# A minibinder at the helices and loop of a putative kinase

An isoleucine sat at the centre of the site, on a target helix, where side chains from three parts of the binder met it. The target was a putative kinase from Bacillales, possibly a single domain, and the binder was a 63-residue minibinder with three helices. All structures and binding outcomes here were computed, not measured.

Target sequence: MSKLIMLVGLPGAGKSTFAKELAIKETAVILSSDALKEELFPGGYDEKIDPIVFNELYTRAFNNITKGISVILDATNVASGTRVAALKRYSNCEKICYYISTPIEVCRKRNSLRDKPVSDTAIMRMHNSLEIPTVSEGFHKVCIV

Starting binder sequence: QSEYLRIQKLWSEGDAKKILAAAQARKKELEGESGRKVSKEDFKKLAVEAYEAFKKEKREAAQ

In silico complex, binder last:
Amino acid sequence: MSKLIMLVGLPGAGKSTFAKELAIKETAVILSSDALKEELFPGGYDEKIDPIVFNELYTRAFNNITKGISVILDATNVASGTRVAALKRYSNCEKICYYISTPIEVCRKRNSLRDKPVSDTAIMRMHNSLEIPTVSEGFHKVCIV
Amino acid sequence: QSEYLRIQKLWSEGDAKKILAAAQARKKELEGESGRKVSKEDFKKLAVEAYEAFKKEKREAAQ
Repeated sequence: MSKLIMLVGLPGAGKSTFAKELAIKETAVILSSDALKEELFPGGYDEKIDPIVFNELYTRAFNNITKGISVILDATNVASGTRVAALKRYSNCEKICYYISTPIEVCRKRNSLRDKPVSDTAIMRMHNSLEIPTVSEGFHKVCIV
Repeated sequence: QSEYLRIQKLWSEGDAKKILAAAQARKKELEGESGRKVSKEDFKKLAVEAYEAFKKEKREAAQ
């Protein structure tokens, strides 16, 4: 049975490194929101067009799952309502969450060193909005790492 | 149910590129009419407009 694996974590938490290791272990493809934003909008991105990016991301995930290919959704995924809505798109797969709980101060340091850092205001807003994922959202399991 | 969930159910792979192609076509049209470059900020508005038009088209086609 294919797996839909959703990562949750702040910018700088280490989601992309974790995703690469997990993809080998699970024989999964990584679908990254950051990579898709660069694909669609080279040279610039704005949150007002998030629906374009995330609808495409979730549809690519659906098409892989229906082919029996496991998927890792690599995005911040901080809001429970957004996670619940996304999970409802998928059936006949195991739904797994990895919450990458890197402390906020470590995330802020790592983010500041990235090629394309998120603003400190945006990280703090995401931190304040972060809802810890639970199985009641529709996951078969939630792993804290 | 939110509009996001309804549109998500109607979305086909590649629709993001179709929306962006429509915004790029509109950008070229405006640049040809005015002789001025469309800024990055103005292009984002065209992308939002193309997305709204796309949502309407998908909703109508599903009826």

That isoleucine, target Ile52, lay against binder Trp11, Ile19 and Tyr51. Nearby, target Glu56 formed hydrogen bonds with Trp11 and the backbone of binder residues 14 to 16. Each round made replacements in the binder and compared the variant with the incumbent, the best design so far.

## The binder's loop and flanking helices

Round 1 changed Glu13 to Lys and Ala16 to Asn, and the predicted verdict was destabilizing for binding. Glu13 had touched target Arg60 and hydrogen-bonded to Asn63, while Ala16 had fitted against target Leu40 and Glu56. No reliable pose emerged, so repulsion from the arginine and crowding at position 16 remained conjectures.

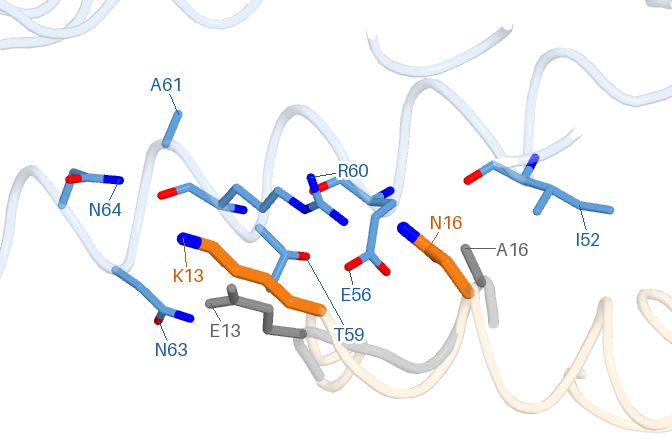
Ala16 to Asn and Glu13 to Lys are overlaid on the earlier pose near target Glu56, Arg60 and Asn63, with old side chains gray, new ones orange and target residues blue. These views use one predicted model apiece and draw its polar contacts as dashes; the text counts only contacts that most of the models share.

With Glu13 to Asp and Lys44 to His, round 2 was predicted to give the target a far looser partner. The complex could not be modelled with confidence. Aspartate may have been too short to reach target Asn63, and a mostly neutral histidine would hardly preserve Lys44's salt bridge to target Asp46.

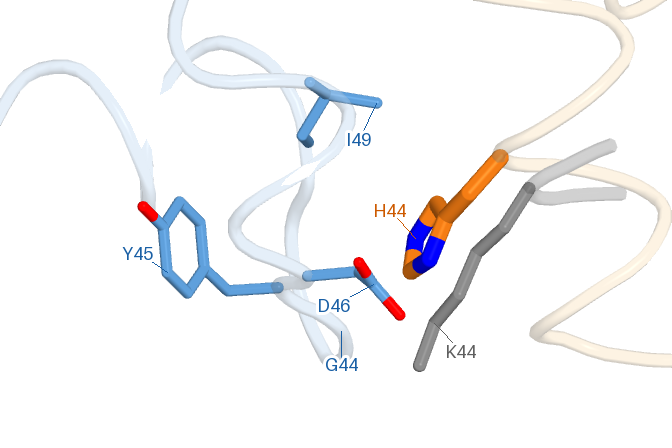
Lys44 to His is shown beside target Gly44, Tyr45 and Asp46.

Swapped into the incumbent in round 3, Gln8 to Asp and Leu20 to Ala greatly boosted predicted binding. On the first helix, Gln8 had merely rested against target Arg89, whereas Asp8 formed a salt bridge with it. Ala20 kept leucine's contacts with target Leu40 and Phe41. Elsewhere, target Asp46 lost both its salt bridge to binder Lys44 and its unfavorable proximity to binder Glu41. The new charge pair plausibly helped, though neither replacement was tested alone. Both were carried forward.

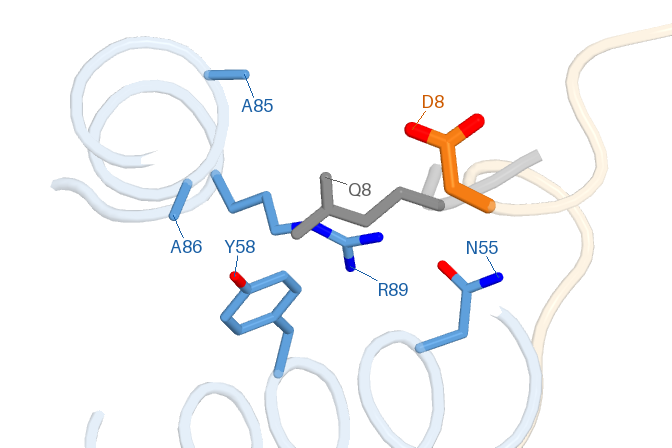
Gln8 to Asp is shown with target Asn55, Tyr58 and Arg89.

Round 4 introduced Glu13 to Val and Ala16 to Phe, which were computed to be strongly destabilizing. There was no dependable pose, but valine could not supply a side-chain hydrogen bond to target Asn63, and a phenyl ring probably overfilled alanine's place beside target Leu40 and Glu56.

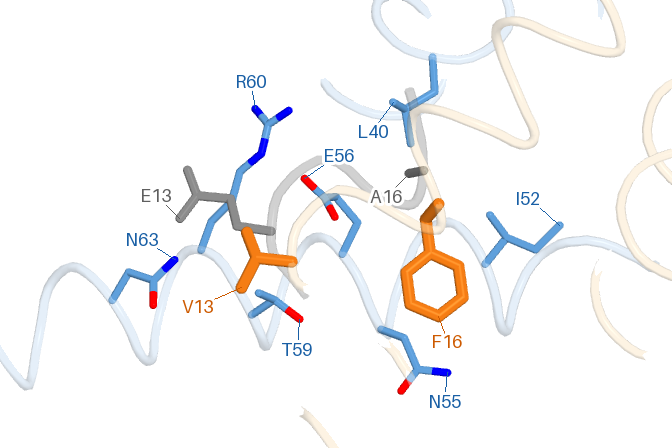
Ala16 to Phe and Glu13 to Val appear near target Leu40, Glu56 and Asn63.

## Around target Pro51, Ile52 and the preceding loop

Given Lys44 to Gln and Tyr51 to Met in round 5, the binder was expected to hold the target far more loosely. These third-helix residues had covered target Gly44 through Asp46, and Pro51 and Ile52, respectively. The variant's placement was uncertain, but a flexible methionine may have been a poor substitute for a flat ring against proline.

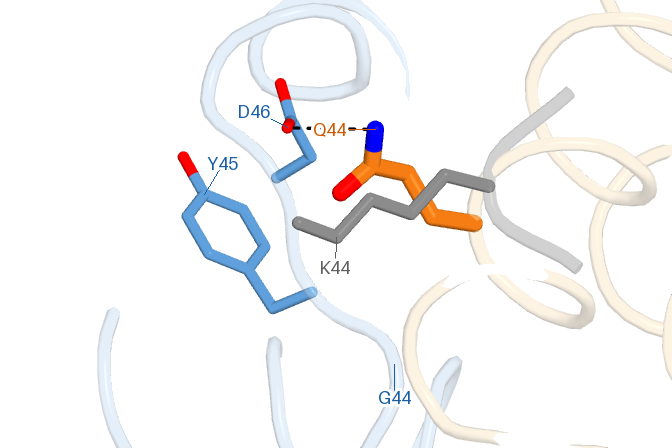
Lys44 to Gln is shown against target Gly44, Tyr45 and Asp46.

In round 6, Ser12 to His and Tyr51 to Val severely impaired modelled binding. Histidine, like serine, only grazed target Glu56 and Thr59. Valine touched target Ile49 and Ile52 but lost Pro51, and the backbone of binder Asp15 and Ala16 lost its hydrogen bonds to target Glu56. Removing the ring may thus have unsettled more than its own patch.

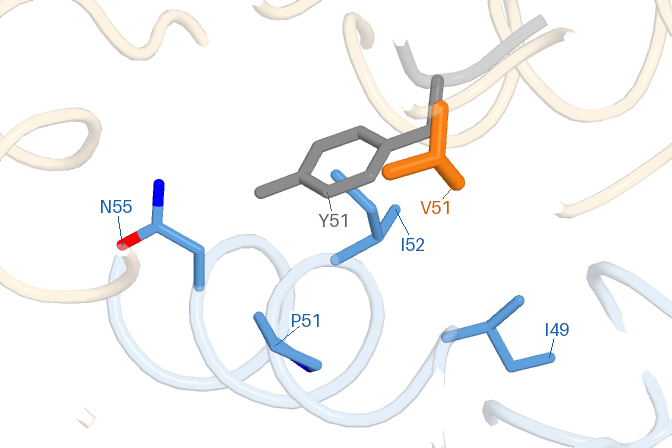
Tyr51 to Val is shown with target Ile49, Pro51 and Ile52.

Round 7 combined Asp8 to Tyr, Ser12 to Tyr, Ile19 to Met and Ala20 to Leu, with a strongly destabilizing predicted verdict. The set removed the charge paired with target Arg89 and altered side chains facing target Ile52 and Phe41. Added bulk was a possible culprit, but no trustworthy pose was available to show it.

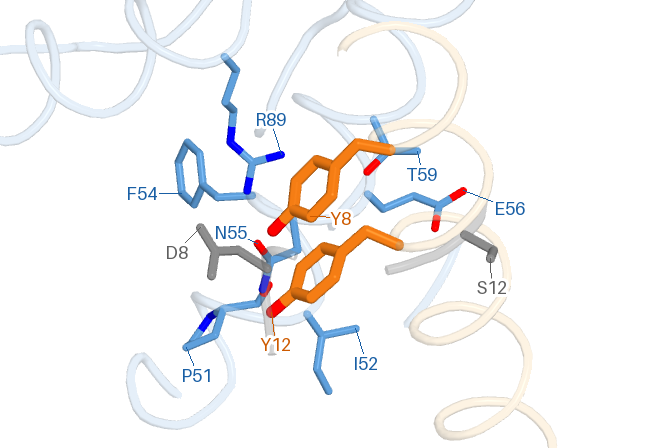
Asp8 to Tyr and Ser12 to Tyr are overlaid on the earlier pose near target Glu56, Thr59 and Arg89.

Engineering in Glu13 to Asp and Lys40 to Leu, in round 8, made a far looser predicted partner. Lys40 had lain against target Gly43, and Glu13 had reached target Asn63. Shortening the acid may again have mattered, although the binding geometry was unresolved.

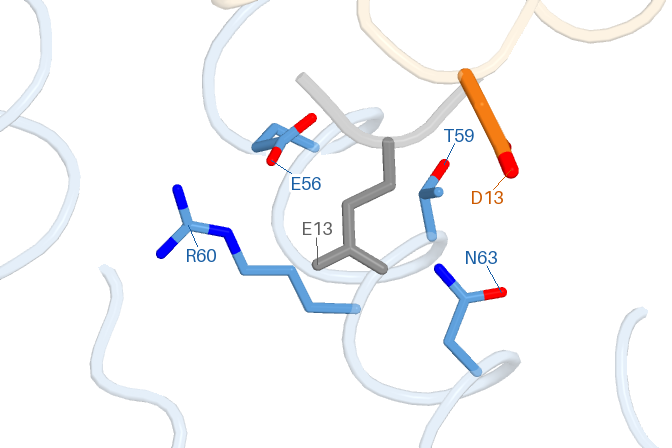
Glu13 to Asp is shown near target Thr59, Arg60 and Asn63.

## The helical face around target Asn55

Placed in the incumbent in round 9, Asp8 to Gln, Trp11 to Phe, Ala47 to Asn and Phe54 to Met improved predicted binding. Gln8 gave up the salt bridge and lay against target Pro51, Asn55 and Tyr58. Phe11 kept target Ile52, lost tryptophan's hydrogen bond to Glu56, and bonded through its backbone to Asn55. Asn47 added a hydrogen bond to the backbone of target Gly44, while binder position 54 still made no lasting contact.

Binder Tyr4, Leu5 and Ile7 also gained target Asp50, Ala85 and Pro51, respectively, as binder residues 14 and 15 lost their backbone bonds to Glu56. Broader engagement of the first helix may have helped offset the losses. All four replacements were kept.

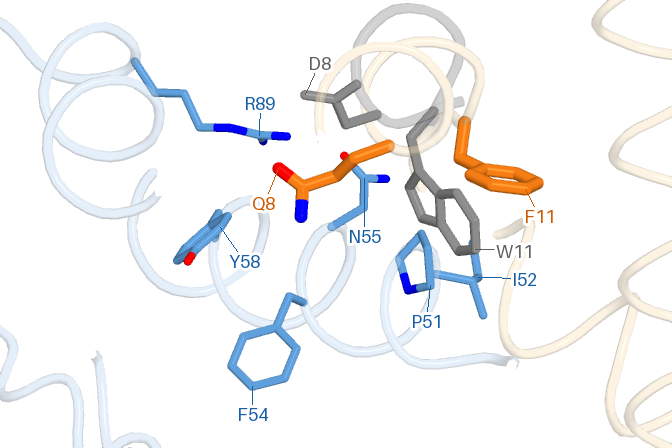
Trp11 to Phe and Asp8 to Gln appear near target Pro51, Ile52 and Asn55, with the old binder laid onto the new pose.

Round 10 tried Phe11 to Tyr, Asp15 to Val, Ile19 to Val and Ala20 to Val, and the computed effect was strongly destabilizing. Tyr11 held no steady contact, perhaps because its hydroxyl fitted poorly where phenylalanine had met target Ile52 and Asn55. Val15 gained contact with Ile52, Val19 lost it, and Val20 stayed on target Phe41.

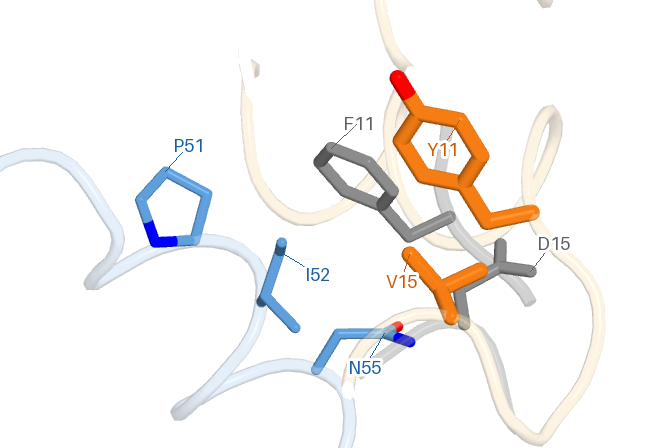
Phe11 to Tyr and Asp15 to Val are shown with target Pro51, Ile52 and Asn55.

With Phe11 to Tyr and Glu13 to Asp in round 11, the target was predicted to find the binder a far looser partner. Tyr11 retained target Ile52 but lost the backbone bond to Asn55. Asp13 lost target Asn63 and only brushed Thr59, consistent with insufficient reach. Binder Gln8 also left its three partners for target Arg89.

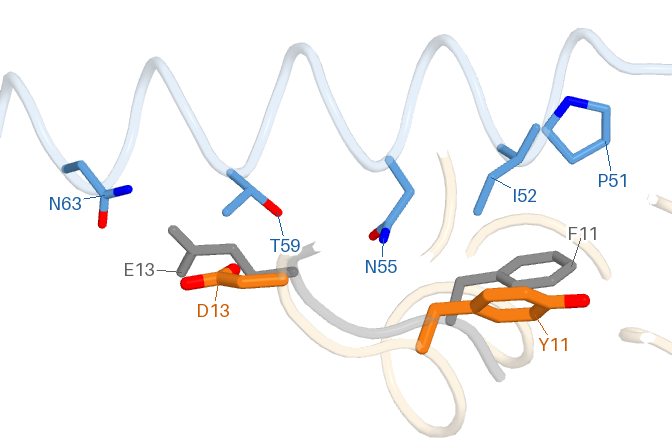
Phe11 to Tyr and Glu13 to Asp appear beside target Ile52, Asn55 and Asn63.

Swapped in during round 12, Ala16 to Gln and Tyr51 to Trp sharply impaired predicted binding. Both original residues had touched target Ile52, and both replacements were larger. Crowding was a reasonable inference, though the variant found no convincing pose.

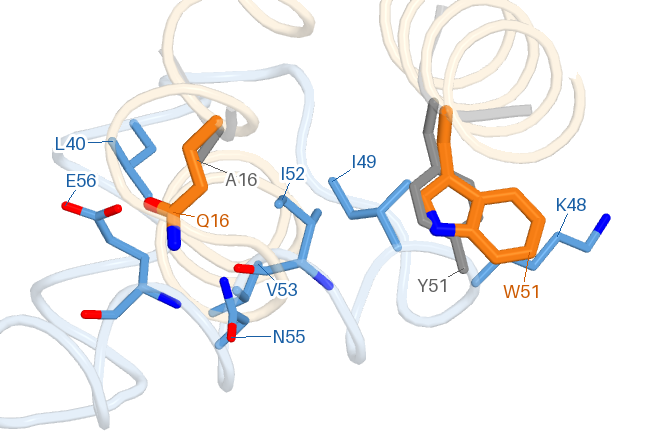
Tyr51 to Trp and Ala16 to Gln are overlaid on the earlier pose near target Ile49, Ile52 and Glu56.

Round 13 changed Phe11 to Leu and Glu13 to Leu, and the modelled verdict was destabilizing. Leu11 kept target Ile52 and the backbone bond to Asn55, but no longer nestled against that asparagine. Leu13 traded target Thr59 and Asn63 for Glu56. Losing both a ring's surface and a hydrogen bond may have outweighed gains such as binder Tyr51's new bond to the backbone of target Lys48.

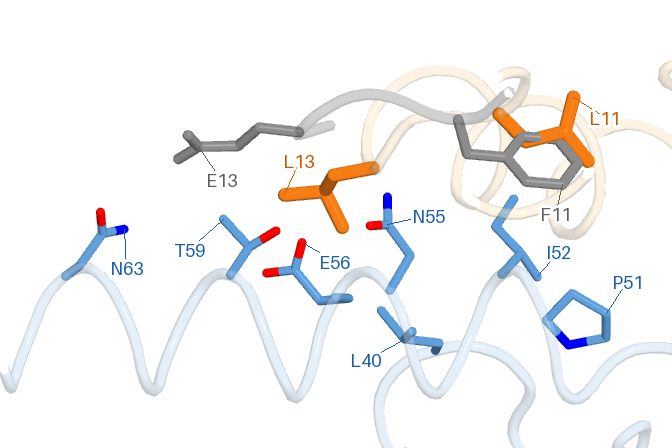
Phe11 to Leu and Glu13 to Leu are shown with target Ile52, Asn55, Glu56 and Asn63.

## Target Phe41 and the rim of the site

Carrying Lys17 to Arg, Ala20 to Leu, Lys44 to Glu and Val48 to Met, the round 14 variant was a far looser predicted partner. Lys44 had touched target Gly44, and Val48 had met target Asp46 and Lys48. An acid near Asp46, or extra bulk against this loop, could have been responsible, but no pose was firm enough to tell.

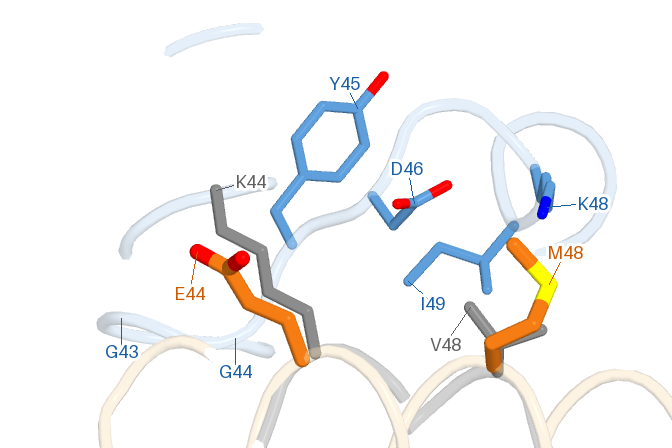
Lys44 to Glu and Val48 to Met are overlaid on the earlier pose beside target Gly44, Asp46 and Lys48.

In round 15, Ile7 to Asp and Ile19 to Val boosted computed binding. Asp7 still touched target Pro51, and Val19 still spanned target Phe41 and Ile52. Binder Phe11 gained Pro51, while binder Ala16 lost target Leu40. These small shifts did not clearly explain the improvement. Both replacements entered the incumbent.

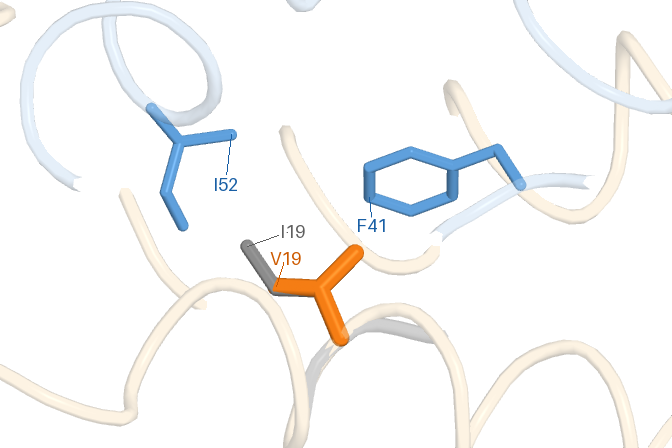
Ile19 to Val is shown with target Phe41 and Ile52.

Round 16 introduced Asp7 to Leu and Phe43 to Thr, a pair predicted to destabilize binding. Leu7 kept target Pro51. Phe43 had covered target Gly43 and Gly44, whereas threonine scarcely reached Gly44. Glycines leave backbone accessible to a flat ring, so losing that cover was a plausible cost.

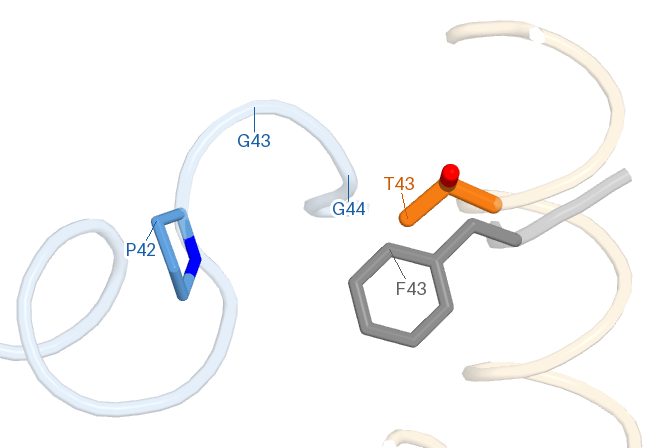
Phe43 to Thr is shown beside target Pro42, Gly43 and Gly44.

With Leu5 to Gln and Gln8 to Val, round 17 offered the target an essentially unchanged partner, as modelled. Gln5 kept target Ala85 but lost Thr82. Val8 preserved glutamine's contacts and added a backbone hydrogen bond to target Asn55, so gains and losses may have cancelled. The incumbent stayed.

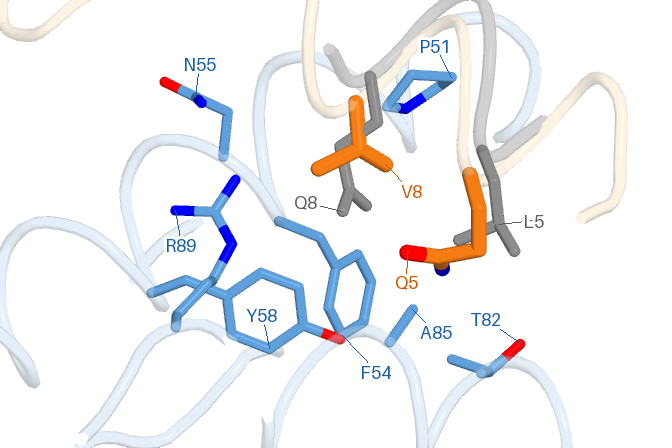
Gln8 to Val and Leu5 to Gln appear near target Asn55, Tyr58, Thr82 and Ala85.

Swapped into the incumbent in round 18, Glu13 to His and Lys40 to Glu left predicted binding about the same. His13 stayed against target Thr59 and hydrogen-bonded to Glu56 instead of Asn63, perhaps an even exchange. Binder position 40 only skimmed target Gly43 with either charge. Neither replacement was retained.

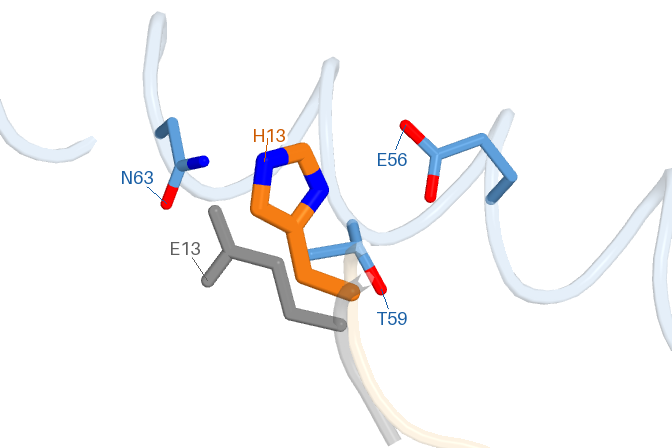
Glu13 to His is shown with target Glu56, Thr59 and Asn63.

## The whole interface

The best design came from round 15, with a confidently modelled interface and far better predicted binding than the start. Its net replacements were Ile7 to Asp, Trp11 to Phe, Ile19 to Val, Leu20 to Ala, Ala47 to Asn and Phe54 to Met.

Final binder sequence: QSEYLRDQKLFSEGDAKKVAAAAQARKKELEGESGRKVSKEDFKKLNVEAYEAMKKEKREAAQ

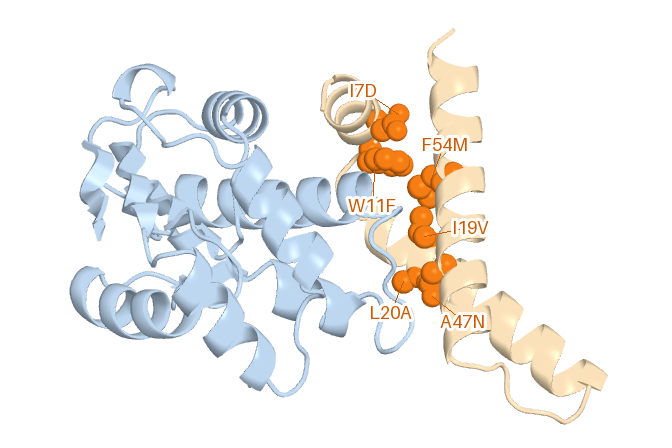
The final complex shows the target in pale blue, the binder in pale orange, and side chains differing from the start as orange spheres.

Because replacements always came in groups, preferences at single positions remained inferences. The predictions favored a hydrophobic centre, with binder Phe11 and Tyr51 against target Pro51 and Ile52, supported by compact Ala16, Val19 and Ala20 across target Ile52 and Phe41. At the target's glycine pair, they favored a ring at binder position 43 and a hydrogen-bonding amide at 47. Binder position 13 suited a polar side chain able to reach a partner, either glutamate or histidine. The first helix extended the interface through positions 4, 5, 7 and 8, and tolerated some variation at 5 and 8.

The predictions disfavored binders carrying tyrosine or leucine at 11, aspartate, lysine or aliphatic residues at 13, or any tested substitute for Lys44 or Tyr51. They also argued against enlarging the alanines at 16 and 20, where the second helix faced the target.